Researcher: What surface does this minibinder cover on its target, a bacterial TIGR04076 family protein?

Target: MANYKIKCEAVDIRGESGTCPGSAKCRKGEIYILAARTPEPGGMCGRAFAAVHPMAFAMRWSEKMEWEKAEHVDVICPDGFVTYRLSRIKE

Starting binder, 93 residues: SEAGRLLFAYYAVMQAAAIAAEFSGGNKRVIRRAARVQGKLQNLSDEQIDEILEAHFSMTKDEVNVPLKQFKRRYGKKYDEMKPINKEIVKNV

Here is the predicted structure of the unmutated complex.
């Protein structure tokens, strides 16, 4: 049965500073590892996590998704600032 | 597709948890029971249901997460001691 960790990388941030204007202050290139446990307080923006986790869950427990032809899936944060790229960590 | 089933199941369990939270005033036992009932209907394992439940409780706390390296520094030794399933979120991949 598939059981992957998911790399979640902030690959693009709208705006000139390259830093999310929200409270999380996410920067381009930040990486979060999504697995069985939810990130602890002070980590990934909670709203962004809520937006990416359904897709990350499906990717963790499957080998391939029909829409996964590029071997990653991009999810935009709810506020439209950050594009998160999700990919399976193959070991 | 299997991935599509997993997405549907995710939202179904989340909805069951949210409904239980509203009717029970946030009673964690009631919320967990509702999520497990729905998760089993969707053919999810206990581990899969637990992952969704943990996300539900995290989302209701209005929290953000530190980058992985800061998280490991903050919770260092306890993280290493939790090597089984509880460690996967913070594992230094």
């Amino acid at each position: 049965m598939a059981n992957y960790k998911i790399k979640c990388e902030a690959v693009d941030i709208r705006g000139e500073s390259g830093t999310c204007p929200g409270s999380a202050k996410c920067r381009k290139g930040e990486i979060y590892i999504l697995a069985a446990r939810t990130p602890e307080p002070g980590g990934m923006c909670g709203r962004a996590f809520a937006a990416v986790h359904p897709m990350a869950f499906a990717m963790r427990w499957s080998e391939k998704m029909e829409w996964e032809k590029a071997e990653h899936v991009d999810v935009i944060c709810p506020d439209g600032f950050v594009t998160y790229r999700l990919s399976r960590i193959k070991e | 597709s299997e991935a599509g089933r997993l997405l549907f199941a995710y939202y179904a369990v989340m909805q069951a948890a949210a409904i239980a939270a509203e009717f029970s005033g946030g009673n964690k036992r009631v919320i967990r029971r509702a999520a497990r009932v729905q998760g089993k209907l969707q053919n999810l394992s206990d581990e899969q249901i637990d992952e969704i439940l943990e996300a539900h409780f995290s989302m209701t706390k209005d929290e953000v997460n530190v980058p992985l390296k800061q998280f490991k520094r903050r919770y260092g030794k306890k993280y290493d001691e939790m090597k089984p399933i509880n460690k996967e979120i913070v594992k230094n991949v």

Modeller: Mainly a helical face bearing the target's Phe49, His53, Pro54, Phe57 and Trp61, plus the flanking loops. Binder helices 1 and 3 cover most of it. All structures and outcomes here are computed, so they are plausible estimates rather than measurements.

Researcher: What does Val93Leu do at the binder's C-terminus?

Modeller: The candidate ranks about level with the start, which remains our reference, the best design so far. Neither hydrophobic side chain keeps a contact with the target.

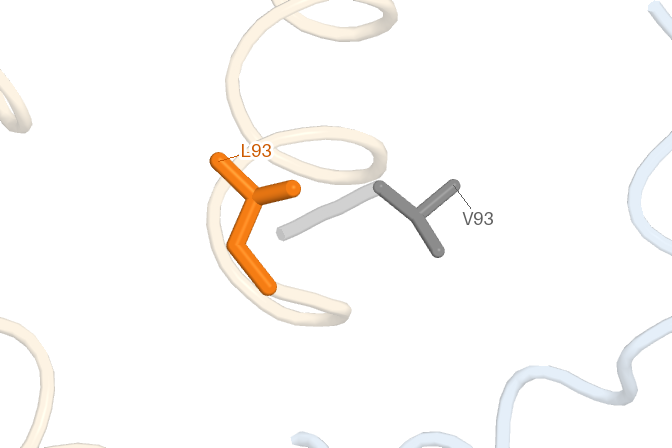
Val93Leu, with the old side chain gray and the new orange; target residues, blue in other close-ups, are too distant to appear. Here and below, any dashes link polar atoms that lie close in one sampled model; only those that persist from model to model count as bonds in the text.

Researcher: And Gln48Ile, in helix 3?

Modeller: A large predicted loss. Glutamine lies against the target's Phe57 and Trp61, whereas isoleucine leaves the binder without a reliable placement. Its branching near the backbone may fit poorly beside those rings.

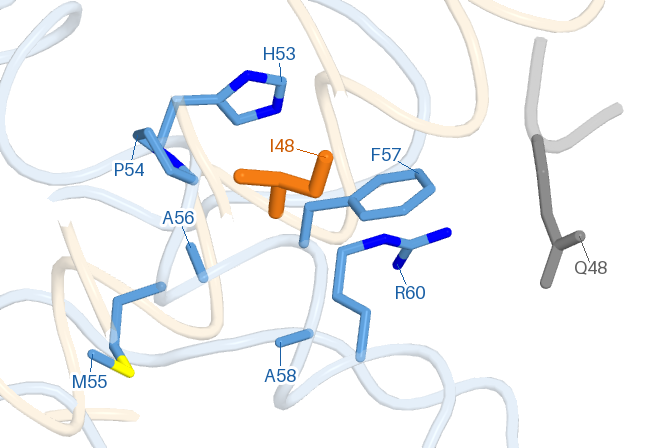
Gln48Ile overlaid on the earlier pose, with target residues including Pro54, Phe57 and Arg60.

Researcher: How about Val66Ile, in helix 4?

Modeller: The ranking is essentially unchanged, so valine stays. It only grazes the target's Gly43; with isoleucine, the binder shifts and this position has no lasting contact.

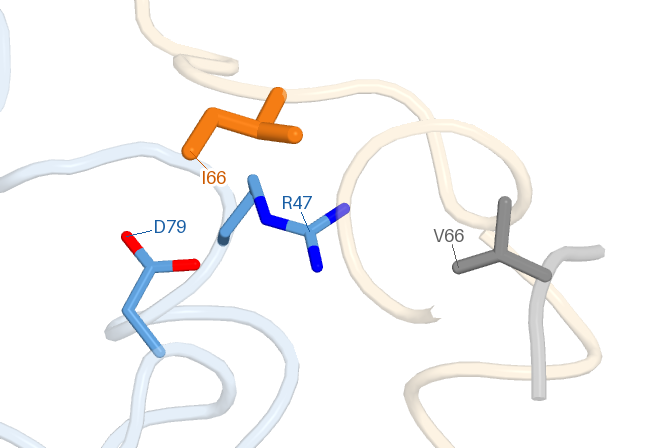
Val66Ile with the target's Arg47 and Asp79.

Researcher: What happens with Gln48Tyr?

Modeller: It ranks far lower. Glutamine's fit against the target's Phe57 and Trp61 gives way to an uncertain binding arrangement. Aromatic rings can pack well together, but there may be no room for another here.

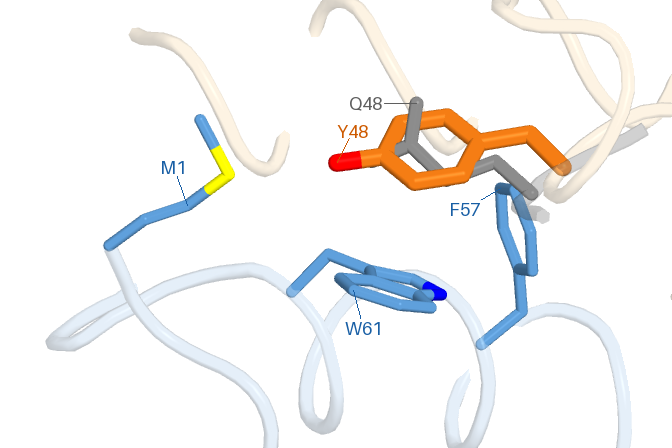
Gln48Tyr with the target's Met1, Phe57 and Trp61.

Researcher: And Val93Gln, back at the terminus?

Modeller: This ranks higher and becomes the reference. The pose changes, but neither residue steadily touches the target, so the contacts don't explain the predicted gain.

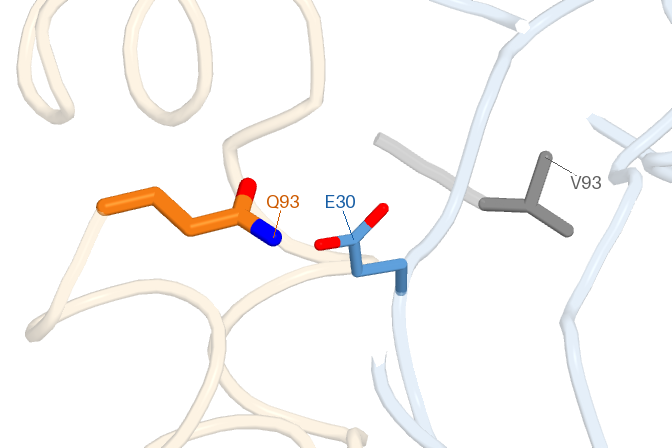
Val93Gln with the target's Glu30.

Researcher: How does Gln48Met fare?

Modeller: It is computed to be unfavorable. Flexible, unbranched methionine still meets the target's Phe57 and Trp61, though the binder moves. Since isoleucine, tyrosine and methionine all rank lower, the site may prefer glutamine's combination of a slim chain and a polar amide.

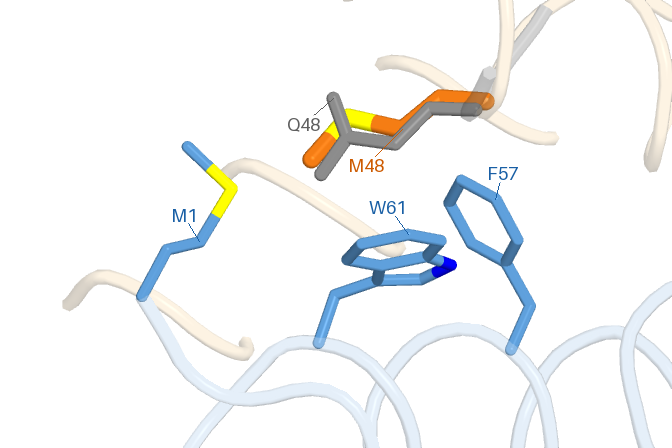
Gln48Met with the target's Met1, Phe57 and Trp61.

Researcher: What about Leu6Tyr, in helix 1?

Modeller: A predicted gain, carried forward alongside Gln93. Tyrosine keeps leucine's contacts with the target's Phe57, Ala58 and Trp61 and also reaches Ser62. The pose adjusts, and binder Glu2 gains a hydrogen bond to the backbone of target Glu63. The longer ring probably covers this hydrophobic patch more fully, with a hydroxyl suited to its polar edge.

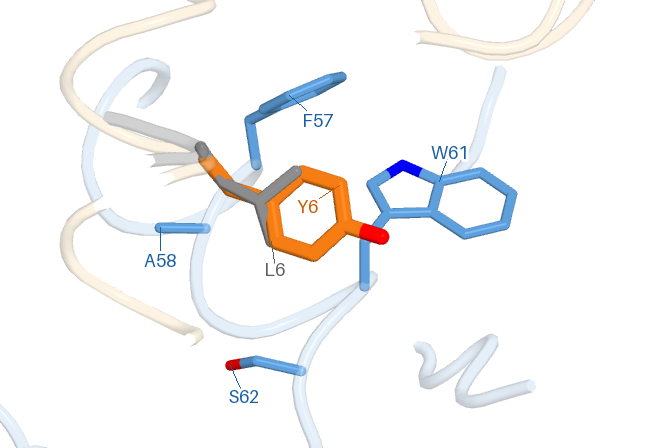
Leu6Tyr with the target's Phe57, Ala58, Trp61 and Ser62.

Researcher: And Glu47Tyr, in helix 3?

Modeller: That candidate ranks far below the reference. Both residues rest against the target's Trp61, although the binder shifts. Extra bulk or the missing charge could matter, but the contacts leave the cause open.

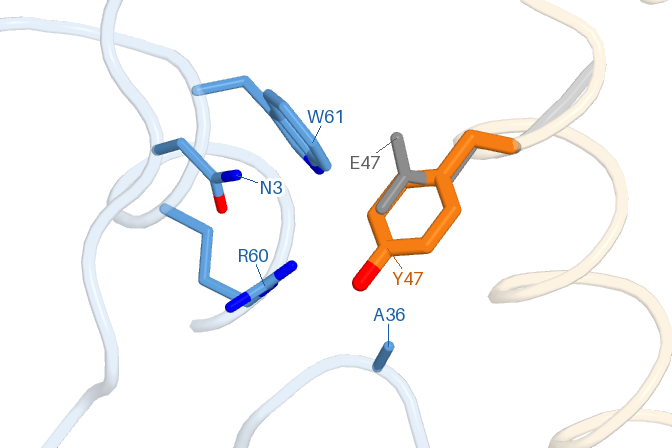
Glu47Tyr with the target's Asn3, Ala36, Arg60 and Trp61.

Researcher: What comes of Asn92Glu, in helix 5?

Modeller: It ranks lower. The substitution adds a negative charge and the pose moves, but neither residue has a persistent target contact to account for the result.

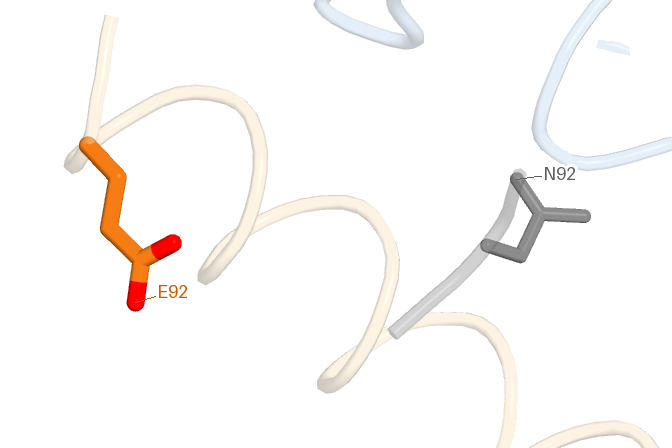
Asn92Glu, with no target residue near enough to show.

Researcher: How does Ala3Trp do, early in helix 1?

Modeller: It is computed to be strongly unfavorable. Alanine sits against the target's Met65. Tryptophan instead meets the target's Met55 and Ala58, while the binder moves and its Leu7 loses contact with Met55. The large ring appears to crowd a spot where a methyl group fits.

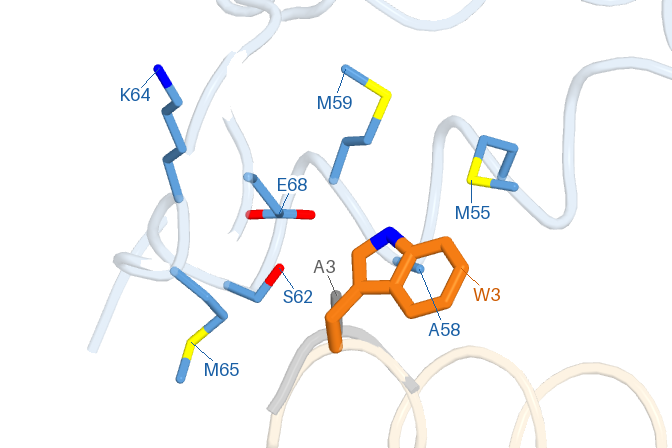
Ala3Trp with target residues including Met55, Ala58 and Met65.

Researcher: And Ser58Pro, in helix 3?

Modeller: The predicted loss is large. Serine's contact with the target's Thr38 disappears. In the altered pose, binder Leu44 reaches target Phe57, but binder Met59 leaves target Ala50. Proline cannot donate a backbone hydrogen bond and may distort the end of this helix.

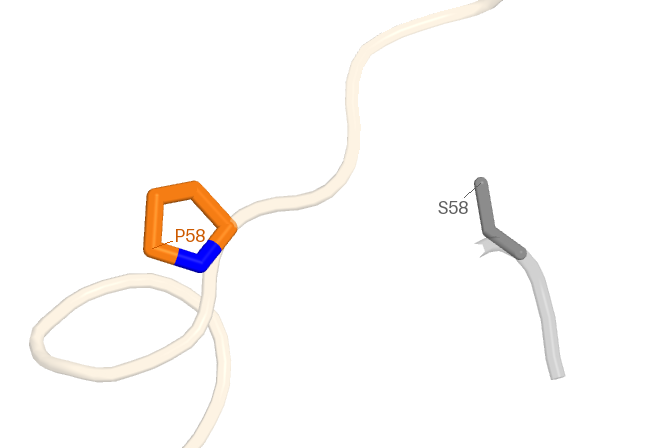
Ser58Pro, with no target residue within drawing distance.

Researcher: What does Glu54Gln do in that same helix?

Modeller: It ranks lower. In the reference, glutamate lies against the target's Arg37 and Thr38, forming a salt bridge with the arginine and a hydrogen bond to the threonine's backbone. Neutral glutamine only brushes those two and Ala36. The binder shifts, losing its Glu2 hydrogen bond to target Glu63 and its Leu7 contact with target Met55. With side-chain size nearly unchanged, charge is the likely difference.

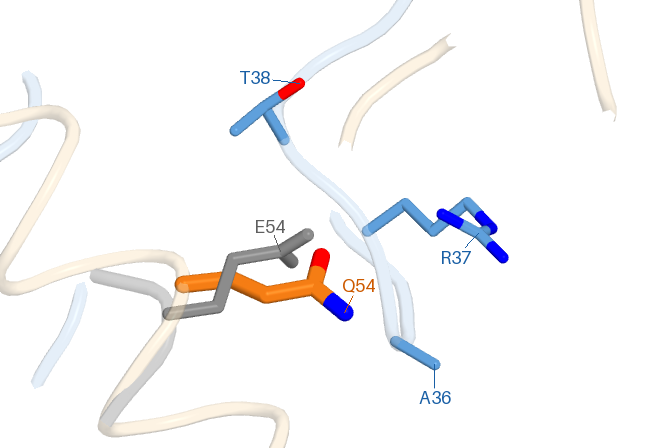
Glu54Gln with the target's Ala36, Arg37 and Thr38.

Researcher: And Glu54Val?

Modeller: It ranks far lower, with no dependable pose. Short, nonpolar valine can supply neither glutamate's salt bridge nor its hydrogen bond, and it is generally less comfortable in a helix.

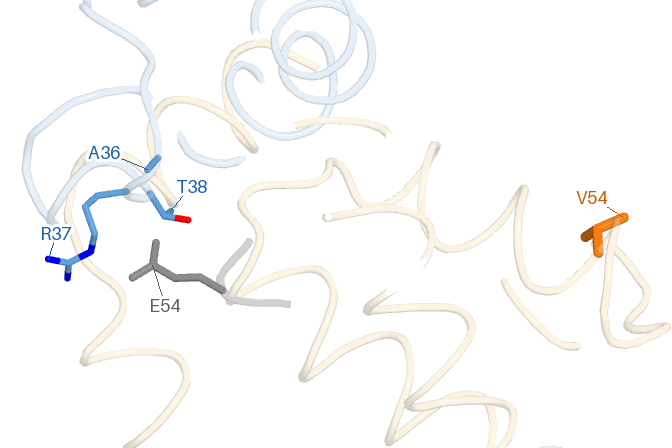
Glu54Val overlaid on the earlier pose, with the target's Ala36, Arg37 and Thr38.

Researcher: What about Glu54Met?

Modeller: Also a large predicted loss, and the binder's placement is again uncertain. Methionine has length and suits helices, but lacks the carboxylate that pairs with target Arg37. All three substitutions suggest that this group matters.

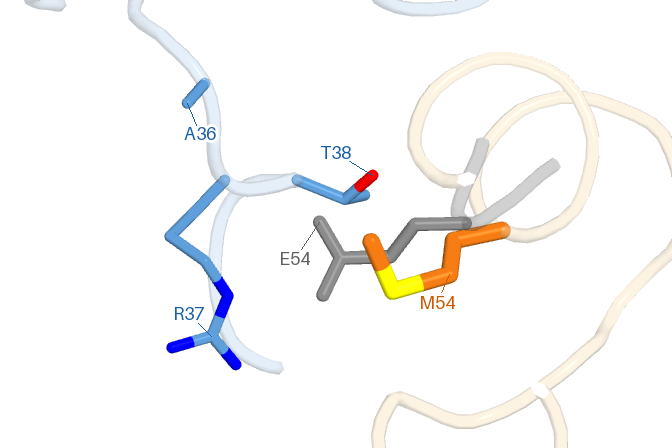
Glu54Met overlaid on the earlier pose, with the target's Ala36, Arg37 and Thr38.

Researcher: How does Gly4Tyr fare, in helix 1?

Modeller: It is computed to be favorable and joins Tyr6 and Gln93 in the reference. Glycine has no stable target contact, whereas tyrosine lies against the target's Glu66 and Trp67. In helix 4, binder Glu63 gains contact with target Arg47, and binder Val66 with target Ala50 and Ala51. The ring plausibly extends the interface along the target's loop, and replacing glycine may also steady the helix.

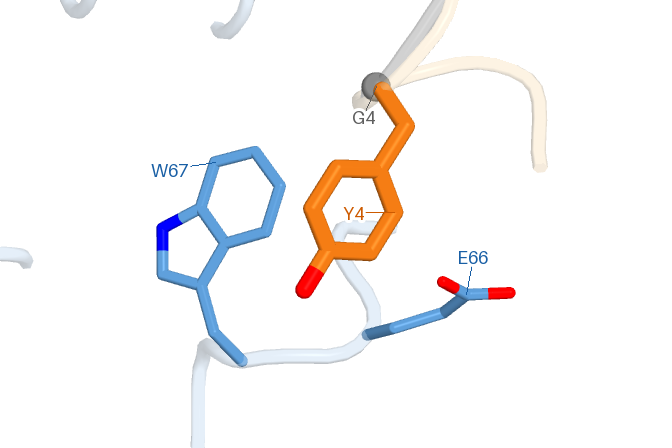
Gly4Tyr with the target's Glu66 and Trp67.

Researcher: And Leu44Asp, in the loop before helix 3?

Modeller: This candidate ranks much lower. Leucine touches the target's Phe57 in the reference, while aspartate yields no trustworthy pose. A short, charged side chain is probably a poor partner for that nonpolar ring.

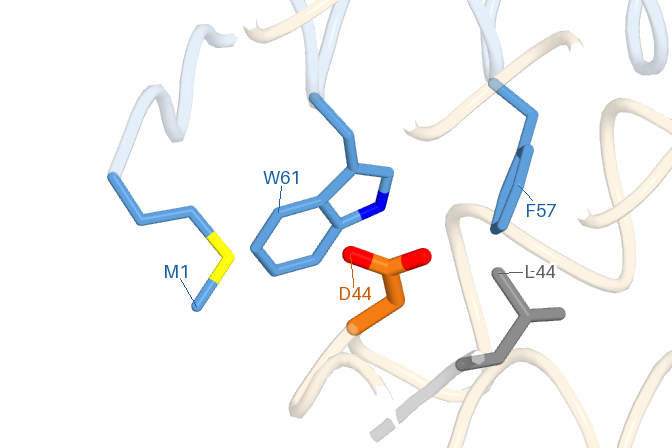
Leu44Asp overlaid on the earlier pose, with the target's Met1, Phe57 and Trp61.

Researcher: Which design is best overall?

Modeller: The one carrying Gly4Tyr, Leu6Tyr and Val93Gln. It ranks far higher than the start, and its interface is predicted with confidence.

Final binder: SEAYRYLFAYYAVMQAAAIAAEFSGGNKRVIRRAARVQGKLQNLSDEQIDEILEAHFSMTKDEVNVPLKQFKRRYGKKYDEMKPINKEIVKNQ

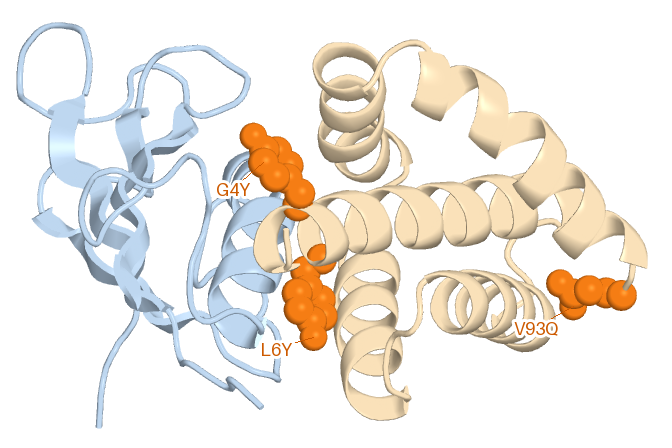
The whole final complex, with the target pale blue, the binder pale orange and side chains that differ from the start as orange spheres.

Researcher: So what does this target want from a binder?

Modeller: The predictions favor close packing around the target's Phe57 and Trp61, with the binder offering tyrosine at 6, hydrophobic leucine at 44, glutamate at 47 and slim, polar glutamine at 48. On one flank they favor small Ala3 against target Met65 and aromatic Tyr4 against target Glu66 and Trp67. On the other, they favor negatively charged Glu54 at target Arg37, with Ser58 beside target Thr38.

The modelled interface also includes binder Leu7 on target Pro54 and Met55, binder Tyr10 hydrogen-bonded to target His53, and binder Glu51 paired with target Arg60, though no candidate tests those positions. Binder Gln93 is favored for no evident structural reason.

Within the binder, the predictions argue against large rings at 3, 47 or 48, nonpolar replacements at 48, removing the charge at 54, proline at 58 and aspartate at 44.